Scientist: The target is an Asp23/Gls24 family envelope stress response protein from Corynebacterium, and the site is a strand edge with a neighboring helix and loop.

Target sequence: MARTPITLEVGEAVRDSALGVPGVAGLHRGRVGEVALLLPNARIDGLRQAYRDGERGIEVHIVFDTASGRDIQSVAADVRSAVLGASDLPFVDVVVADAQ

Starting minibinder, 68 residues: DGFRFKVRFDKKRRYFVIRIWSAGQPDTDGDYLGSMIELSAFKKLLKEAPEWLGPPKEQMEIEYKKAQ

The predicted pose of the binder on its target:
Amino acid sequence: MARTPITLEVGEAVRDSALGVPGVAGLHRGRVGEVALLLPNARIDGLRQAYRDGERGIEVHIVFDTASGRDIQSVAADVRSAVLGASDLPFVDVVVADAQ
Amino acid sequence: DGFRFKVRFDKKRRYFVIRIWSAGQPDTDGDYLGSMIELSAFKKLLKEAPEWLGPPKEQMEIEYKKAQ
């Protein structure tokens, strides 16, 4: 179902799969902590629900590791692919929110 | 063997939206390889990234200015 609520289990799978991609230094909570997946009894920083064409997906905000030797678009593509594979969500938007 | 790019700047969210198609890939609305890059991250990458595979940096600056 394209509009199923994102569960804690799915949110944790998204977080963990994104953090496992070489070139990702971490997730980014936004400038004032505004980027979070907010659940009834939990919060996962660096993720944010997104809505597109009647479907519920997720934004993943990452910090790019400039020392990794990888190009930024390849890292973003790998994050998208890993998160799609781990979550079965209809779409994933990857936001490079900082670099270090 | 090239890439085609479309880029725009989202003023409300303060990030670039970059759509990437490889050579020979159909230019369809739903199927592209892309990313979003926050403005301050882009500025940092201009200074520090050893490689950039994306739209020409001049094009990124033009799109930023157009959105202001």

How do they meet?

Colleague: All structures and outcomes here are computed predictions for the interface, not measurements. The binder's third strand pairs with the target backbone at V94 and V96, while its first helix lies against target residues including F64, I72 and D98. This design is our reference until a variant outranks it.

Scientist: Binder loop residue E51 only grazes target D71. Does binding go down after E51K?

Colleague: Yes, predicted binding falls sharply, and no reliable pose emerges. Lysine might seem to suit a nearby aspartate, so the contacts don't explain this.

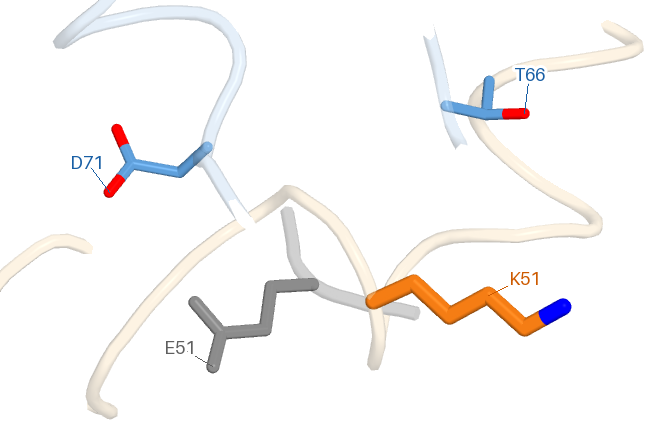
E51K with target T66 and D71; the old side chain is gray, the new one orange and target residues blue. Only one of the repeated predictions is pictured each time, with dashes for its possible hydrogen bonds; the text counts only contacts that most of the models share.

Scientist: L45, in the binder's helix, rests against target F64, I72 and A99. What is the impact of L45T?

Colleague: Computed binding strength is essentially unaffected, so L45 stays. Threonine reaches only I72, suggesting that leucine's wider coverage is dispensable here.

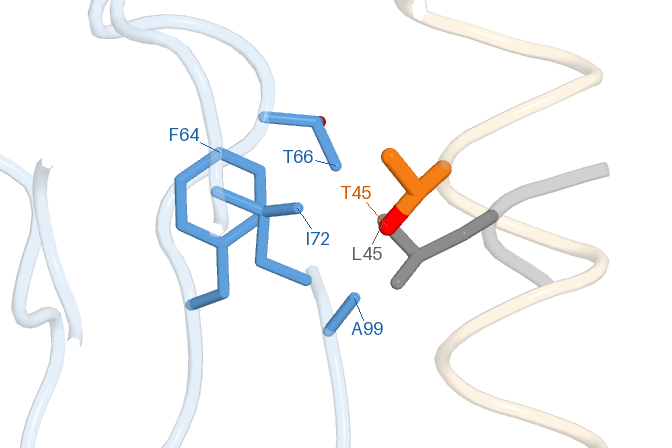
L45T with target F64, T66, I72 and A99.

Scientist: A41, in the same helix, touches target V96, A97 and D98. Does A41Y improve on the reference?

Colleague: No, predicted binding declines steeply, with no dependable placement of the binder. A tyrosine ring probably cannot fit where the helix approaches the target strand so closely.

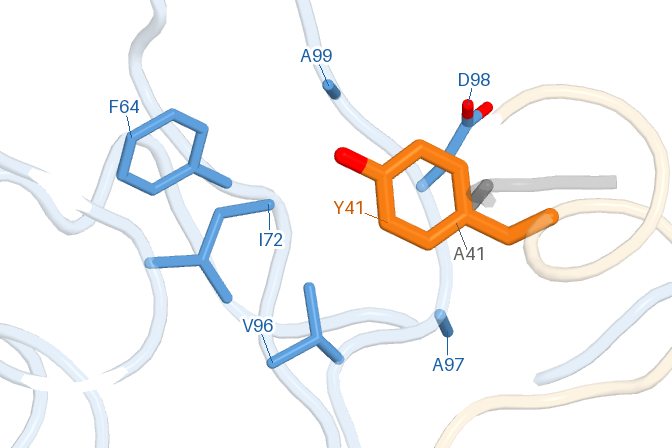
A41Y with target F64, I72 and V96 through A99.

Scientist: Binder loop residue P50 has no lasting target contact. If built, would P50L beat the reference?

Colleague: Probably not; it is predicted to fall far short, and its pose is uncertain. Proline restricts the backbone, so it may support the interface by shaping this loop.

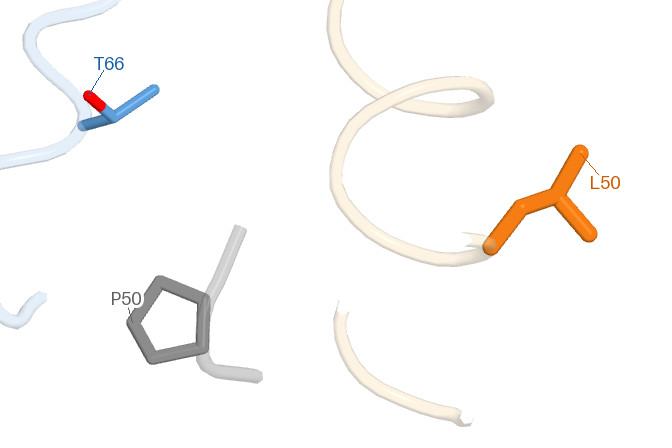
P50L laid onto the reference pose, with target T66.

Scientist: A41L/E51K changes both the alanine facing target V96 through D98 and the glutamate near target D71. Could it weaken the interaction?

Colleague: Yes, it is expected to weaken it greatly, leaving no trustworthy pose. Leucine may crowd the strand, but E51K is damaging alone, so leucine's share is unknown.

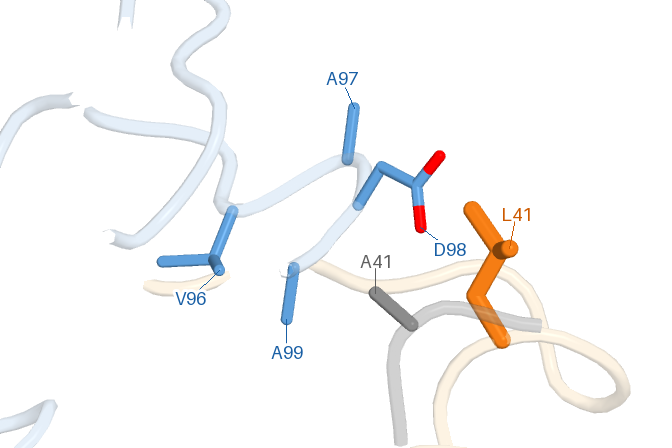
A41L with target V96, A97, D98 and A99.

Scientist: A41N puts asparagine against that same target stretch. Does it bind less or more avidly than the reference?

Colleague: Far less avidly, by prediction, and the binder has no convincing position. Asparagine is larger than alanine and polar, so crowding or a buried amide lacking partners could be responsible.

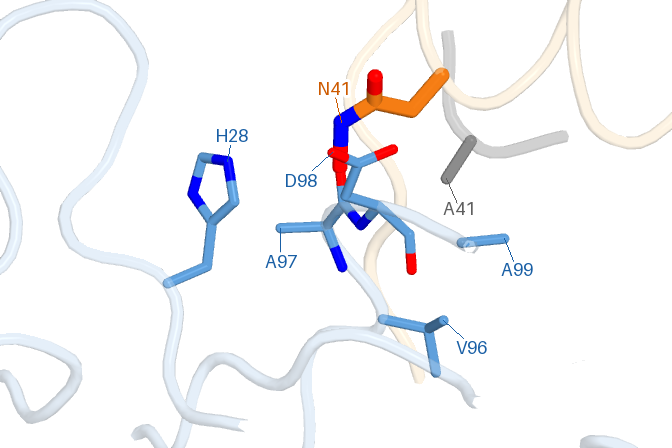
A41N with target H28 and V96 through A99.

Scientist: Binder M36 touches target D93 and V95, and its backbone hydrogen-bonds with V94 and V96. Does binding drop with M36W?

Colleague: No, predicted binding stays level, and M36 remains. Tryptophan keeps the same contacts, probably because this strand position has room for a ring without disturbing the pairing.

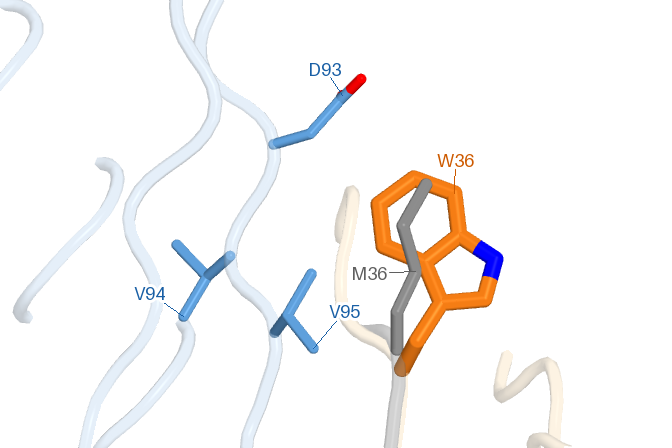
M36W with target D93, V94 and V95.

Scientist: Binder I37 leans on target V96. Binder K44 forms a salt bridge with target D98 and touches A99, hydrogen-bonding to its backbone. What does I37S/K44Y do?

Colleague: Computed binding strength decreases greatly, and the pose becomes unreliable. Serine gives up nonpolar bulk and tyrosine gives up positive charge; either or both could be responsible.

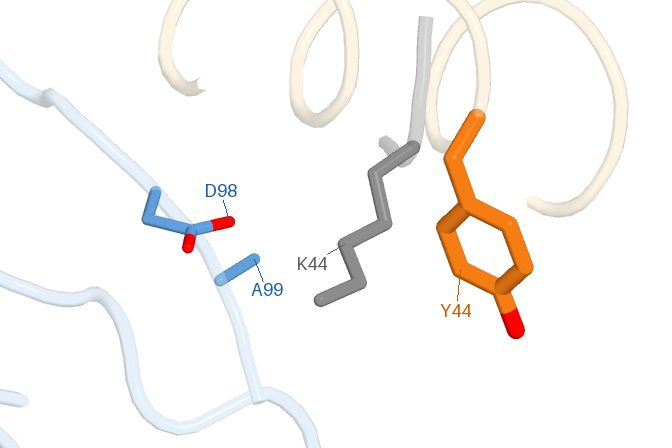
K44Y with target D98 and A99.

Scientist: Binder loop residue L53 just brushes target D71 and Q73. Is binding improved with L53A?

Colleague: No, modelled binding is on a par, so the reference stands. Alanine settles against D71, and the leucine side chain seems to contribute little.

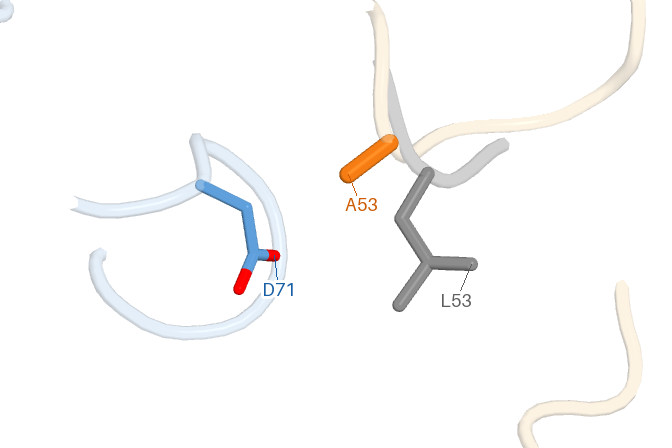
L53A with target D71.

Scientist: Its neighbor W52 sits against target I72. Would a W52L variant outdo the reference?

Colleague: Most likely, yes, by a wide predicted margin, and it becomes the reference. L52 contacts target F64, T66 and G69 and forms a backbone hydrogen bond with I72. The smaller nonpolar side chain probably lets the loop seat closer.

Elsewhere, binder I18 meets target Q73, binder L45 reaches target T66, and binder S40 bonds to the target backbone at A97. Binder R13 loses its salt bridge to target E59, and binder Y15 leaves target V95.

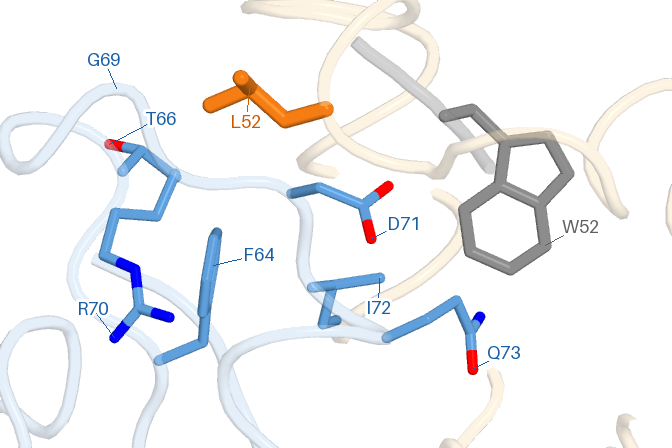
W52L with target F64, T66 and G69 through Q73.

Scientist: In this reference, binder strand residue I37 touches target I72 and V96. Could I37W weaken the interaction?

Colleague: Yes, the prediction is much weaker binding, without a credible pose. Tryptophan is also hydrophobic, but probably too bulky for this spot between the target's helix and strand.

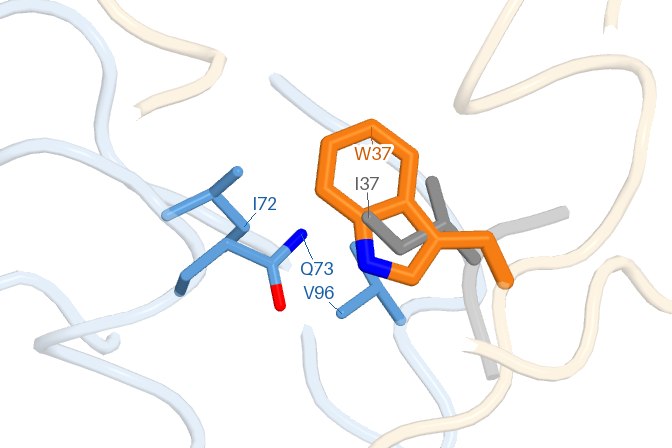
I37W with target I72, Q73 and V96.

Scientist: Binder E38 pairs its backbone with target V96 and touches A97. Does E38P bind less or more avidly?

Colleague: Much less avidly, as modelled. Proline touches target V95 and A97 but lacks an amide hydrogen, and the bond to V96 disappears. Binder I37 also loses V96, and the recently gained S40 and L45 contacts go. Disrupted strand pairing is a likely cause.

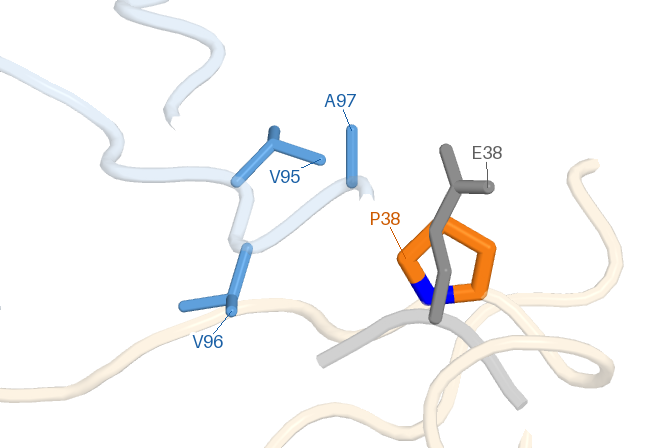
E38P with target V95, V96 and A97.

Scientist: Does binding go down when E38F replaces that glutamate beside target V96 and A97?

Colleague: Yes, predicted binding drops a long way. Phenylalanine keeps the backbone bond and touches target V95 and A97. The binder's loop gains contacts with target D71 and Q73, but binder S40 loses target A97, and binder L45 loses target T66 and I72. The ring may displace the binder's helix, so pairing alone seems insufficient.

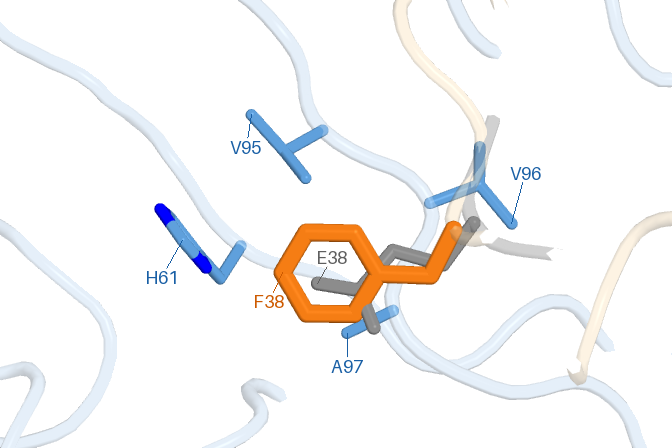
E38F with target H61, V95, V96 and A97.

Scientist: S35, on the binder's pairing strand, hydrogen-bonds to target Q73. How does S35L affect binding?

Colleague: Computed binding strength increases, and S35L joins W52L in the reference. Leucine lies against target V94, binder L33 gains target A76 and R80, and binder Y32 hydrogen-bonds to target R52. The I18, S40 and L45 contacts that came with W52L are lost. Nonpolar packing here seems worth more than serine's hydrogen bond.

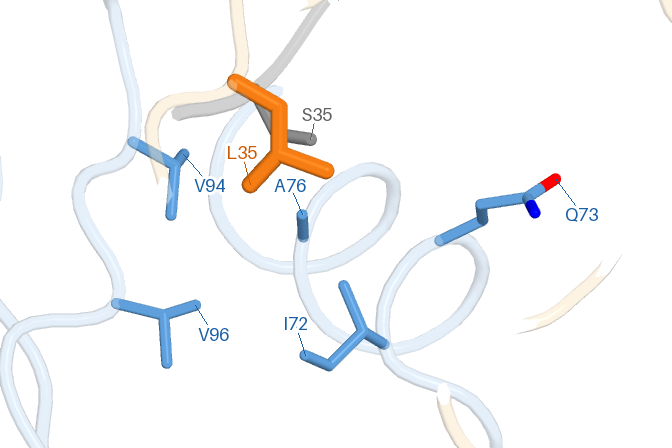
S35L with target I72, Q73, A76, V94 and V96.

Scientist: Binder A41 now rests on target D98. Does A41G bind better than the reference?

Colleague: No, predicted binding declines severely, and no pose is well supported. Glycine removes the contacting methyl group and may destabilize the helix. With larger residues also faring poorly, alanine appears to be a close fit.

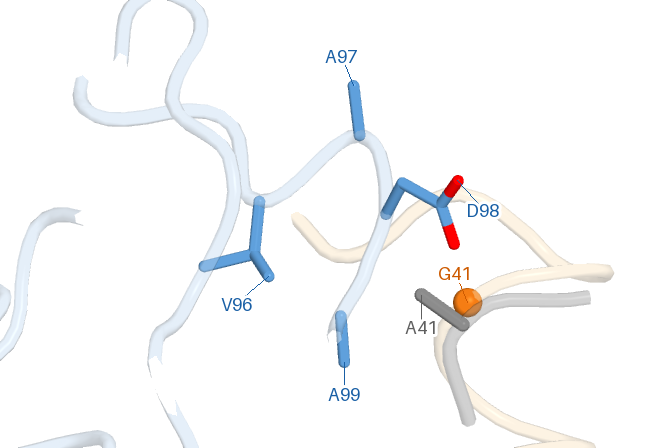
A41G with target V96, A97, D98 and A99.

Scientist: Binder K44 still has its salt bridge to target D98 and its contacts with A99. Would K44E beat the reference?

Colleague: Probably not; it is expected to fall far behind. Those contacts vanish, and glutamate puts a negative charge beside D98. Repulsion replacing attraction likely outweighs the gains elsewhere, where binder D31 bridges to target R80 and binder L35 meets target A76.

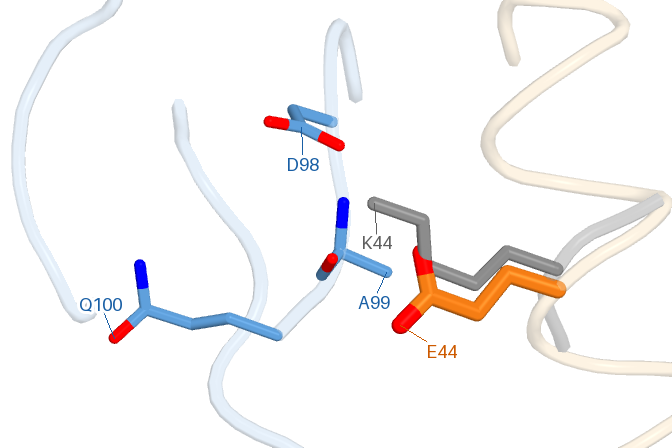
K44E with target D98, A99 and Q100.

Scientist: Binder L53 now skims target I72 and Q73. Could L53M weaken binding?

Colleague: Unlikely; it is predicted to stay similar, so L53 is kept. Methionine only grazes I72, with small contact shifts elsewhere. As with alanine, this suggests a tolerant, peripheral position.

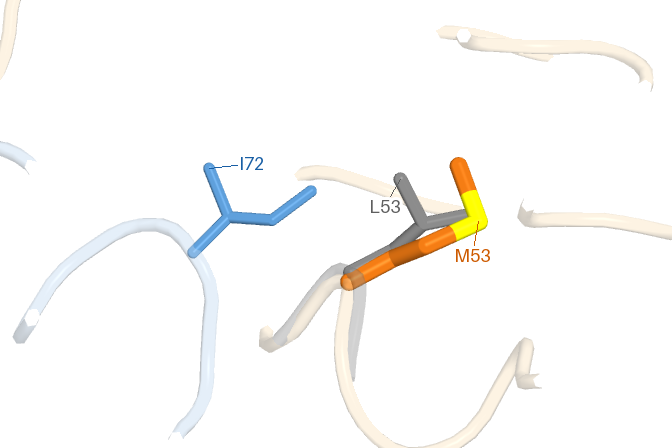
L53M with target I72.

Scientist: Binder M36 now touches target E59 and V95, binder E38 touches target A97, and both pair with the target strand. Is M36K/E38L less or more avid?

Colleague: More avid in the prediction, and both mutations enter the reference. K36 forms a salt bridge with E59 and still touches V95, L38 rests on A97, and the pairing holds. Binder D31 bridges to target R80, and binder L35 reaches target A76. Target R52 hydrogen-bonds to the binder's G30 backbone instead of Y32, while binder P56 leaves target Q73.

Matching charges may help, and leucine may fit where a rigid ring does not, but neither mutation is tested alone.

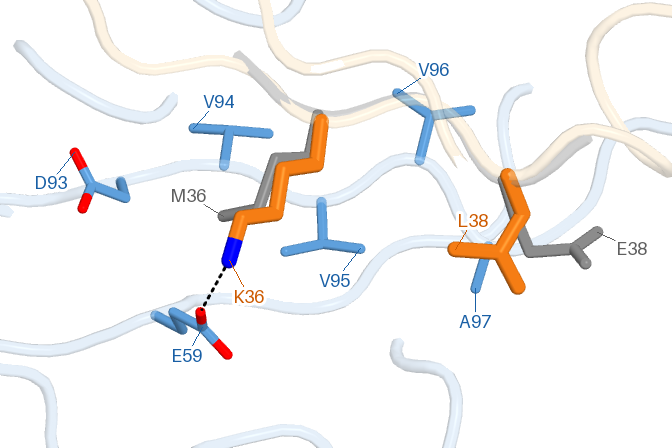
M36K/E38L with target E59 and D93 through A97.

Scientist: F3, on the binder's first strand, scarcely reaches target Q73. Does binding fall after F3Q?

Colleague: No, computed binding holds level, and F3 stays. Glutamine makes the same marginal contact, probably too slight for its chemistry to matter.

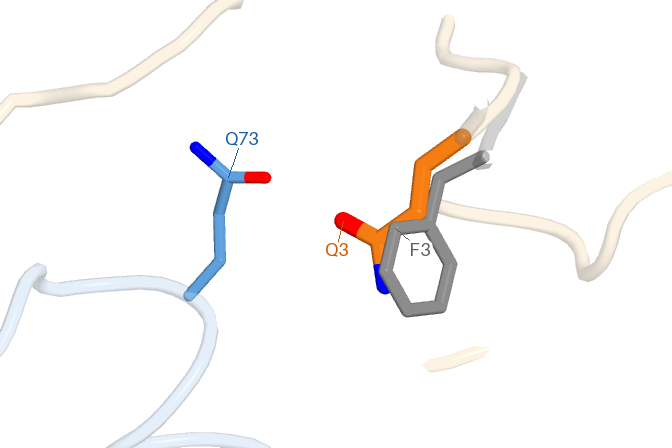
F3Q with target Q73.

Scientist: Which design is best overall?

Colleague: The one carrying S35L/M36K/E38L/W52L, which ranks far above the start and has a confidently predicted interface.

Final sequence: DGFRFKVRFDKKRRYFVIRIWSAGQPDTDGDYLGLKILLSAFKKLLKEAPELLGPPKEQMEIEYKKAQ

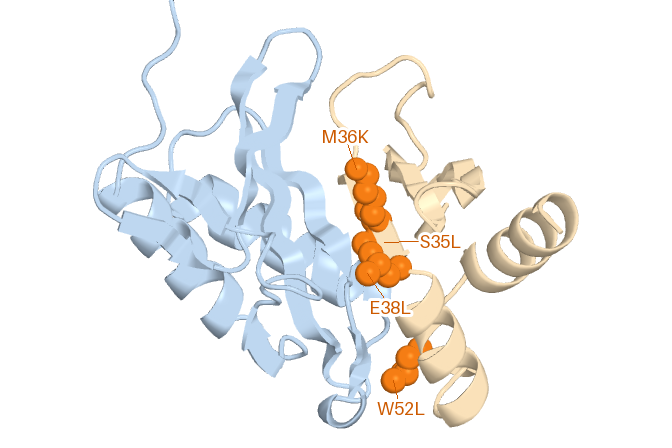
The final complex, with the target pale blue, the binder pale orange and side chains that differ from the start as orange spheres.

Scientist: What does this target want from a binder?

Colleague: The predictions favor a strand whose backbone at binder positions 34, 36 and 38 pairs with target V94 and V96. Around it, they favor medium-sized nonpolar side chains: binder L35 and I37 between the target's strand and helix, and binder L52 against target F64 and T66. Binder position 41 is best left as alanine, and lysine at 44 suits target D98. Binder K36, facing target E59, is favored together with L38.

They argue against tryptophan at binder position 37 or 52, proline or phenylalanine at 38, glycine or larger residues at 41, and negative charge at 44. Binder P50 and E51 are worth keeping despite little direct contact, while positions 3, 45 and 53 tolerate the mutations tried.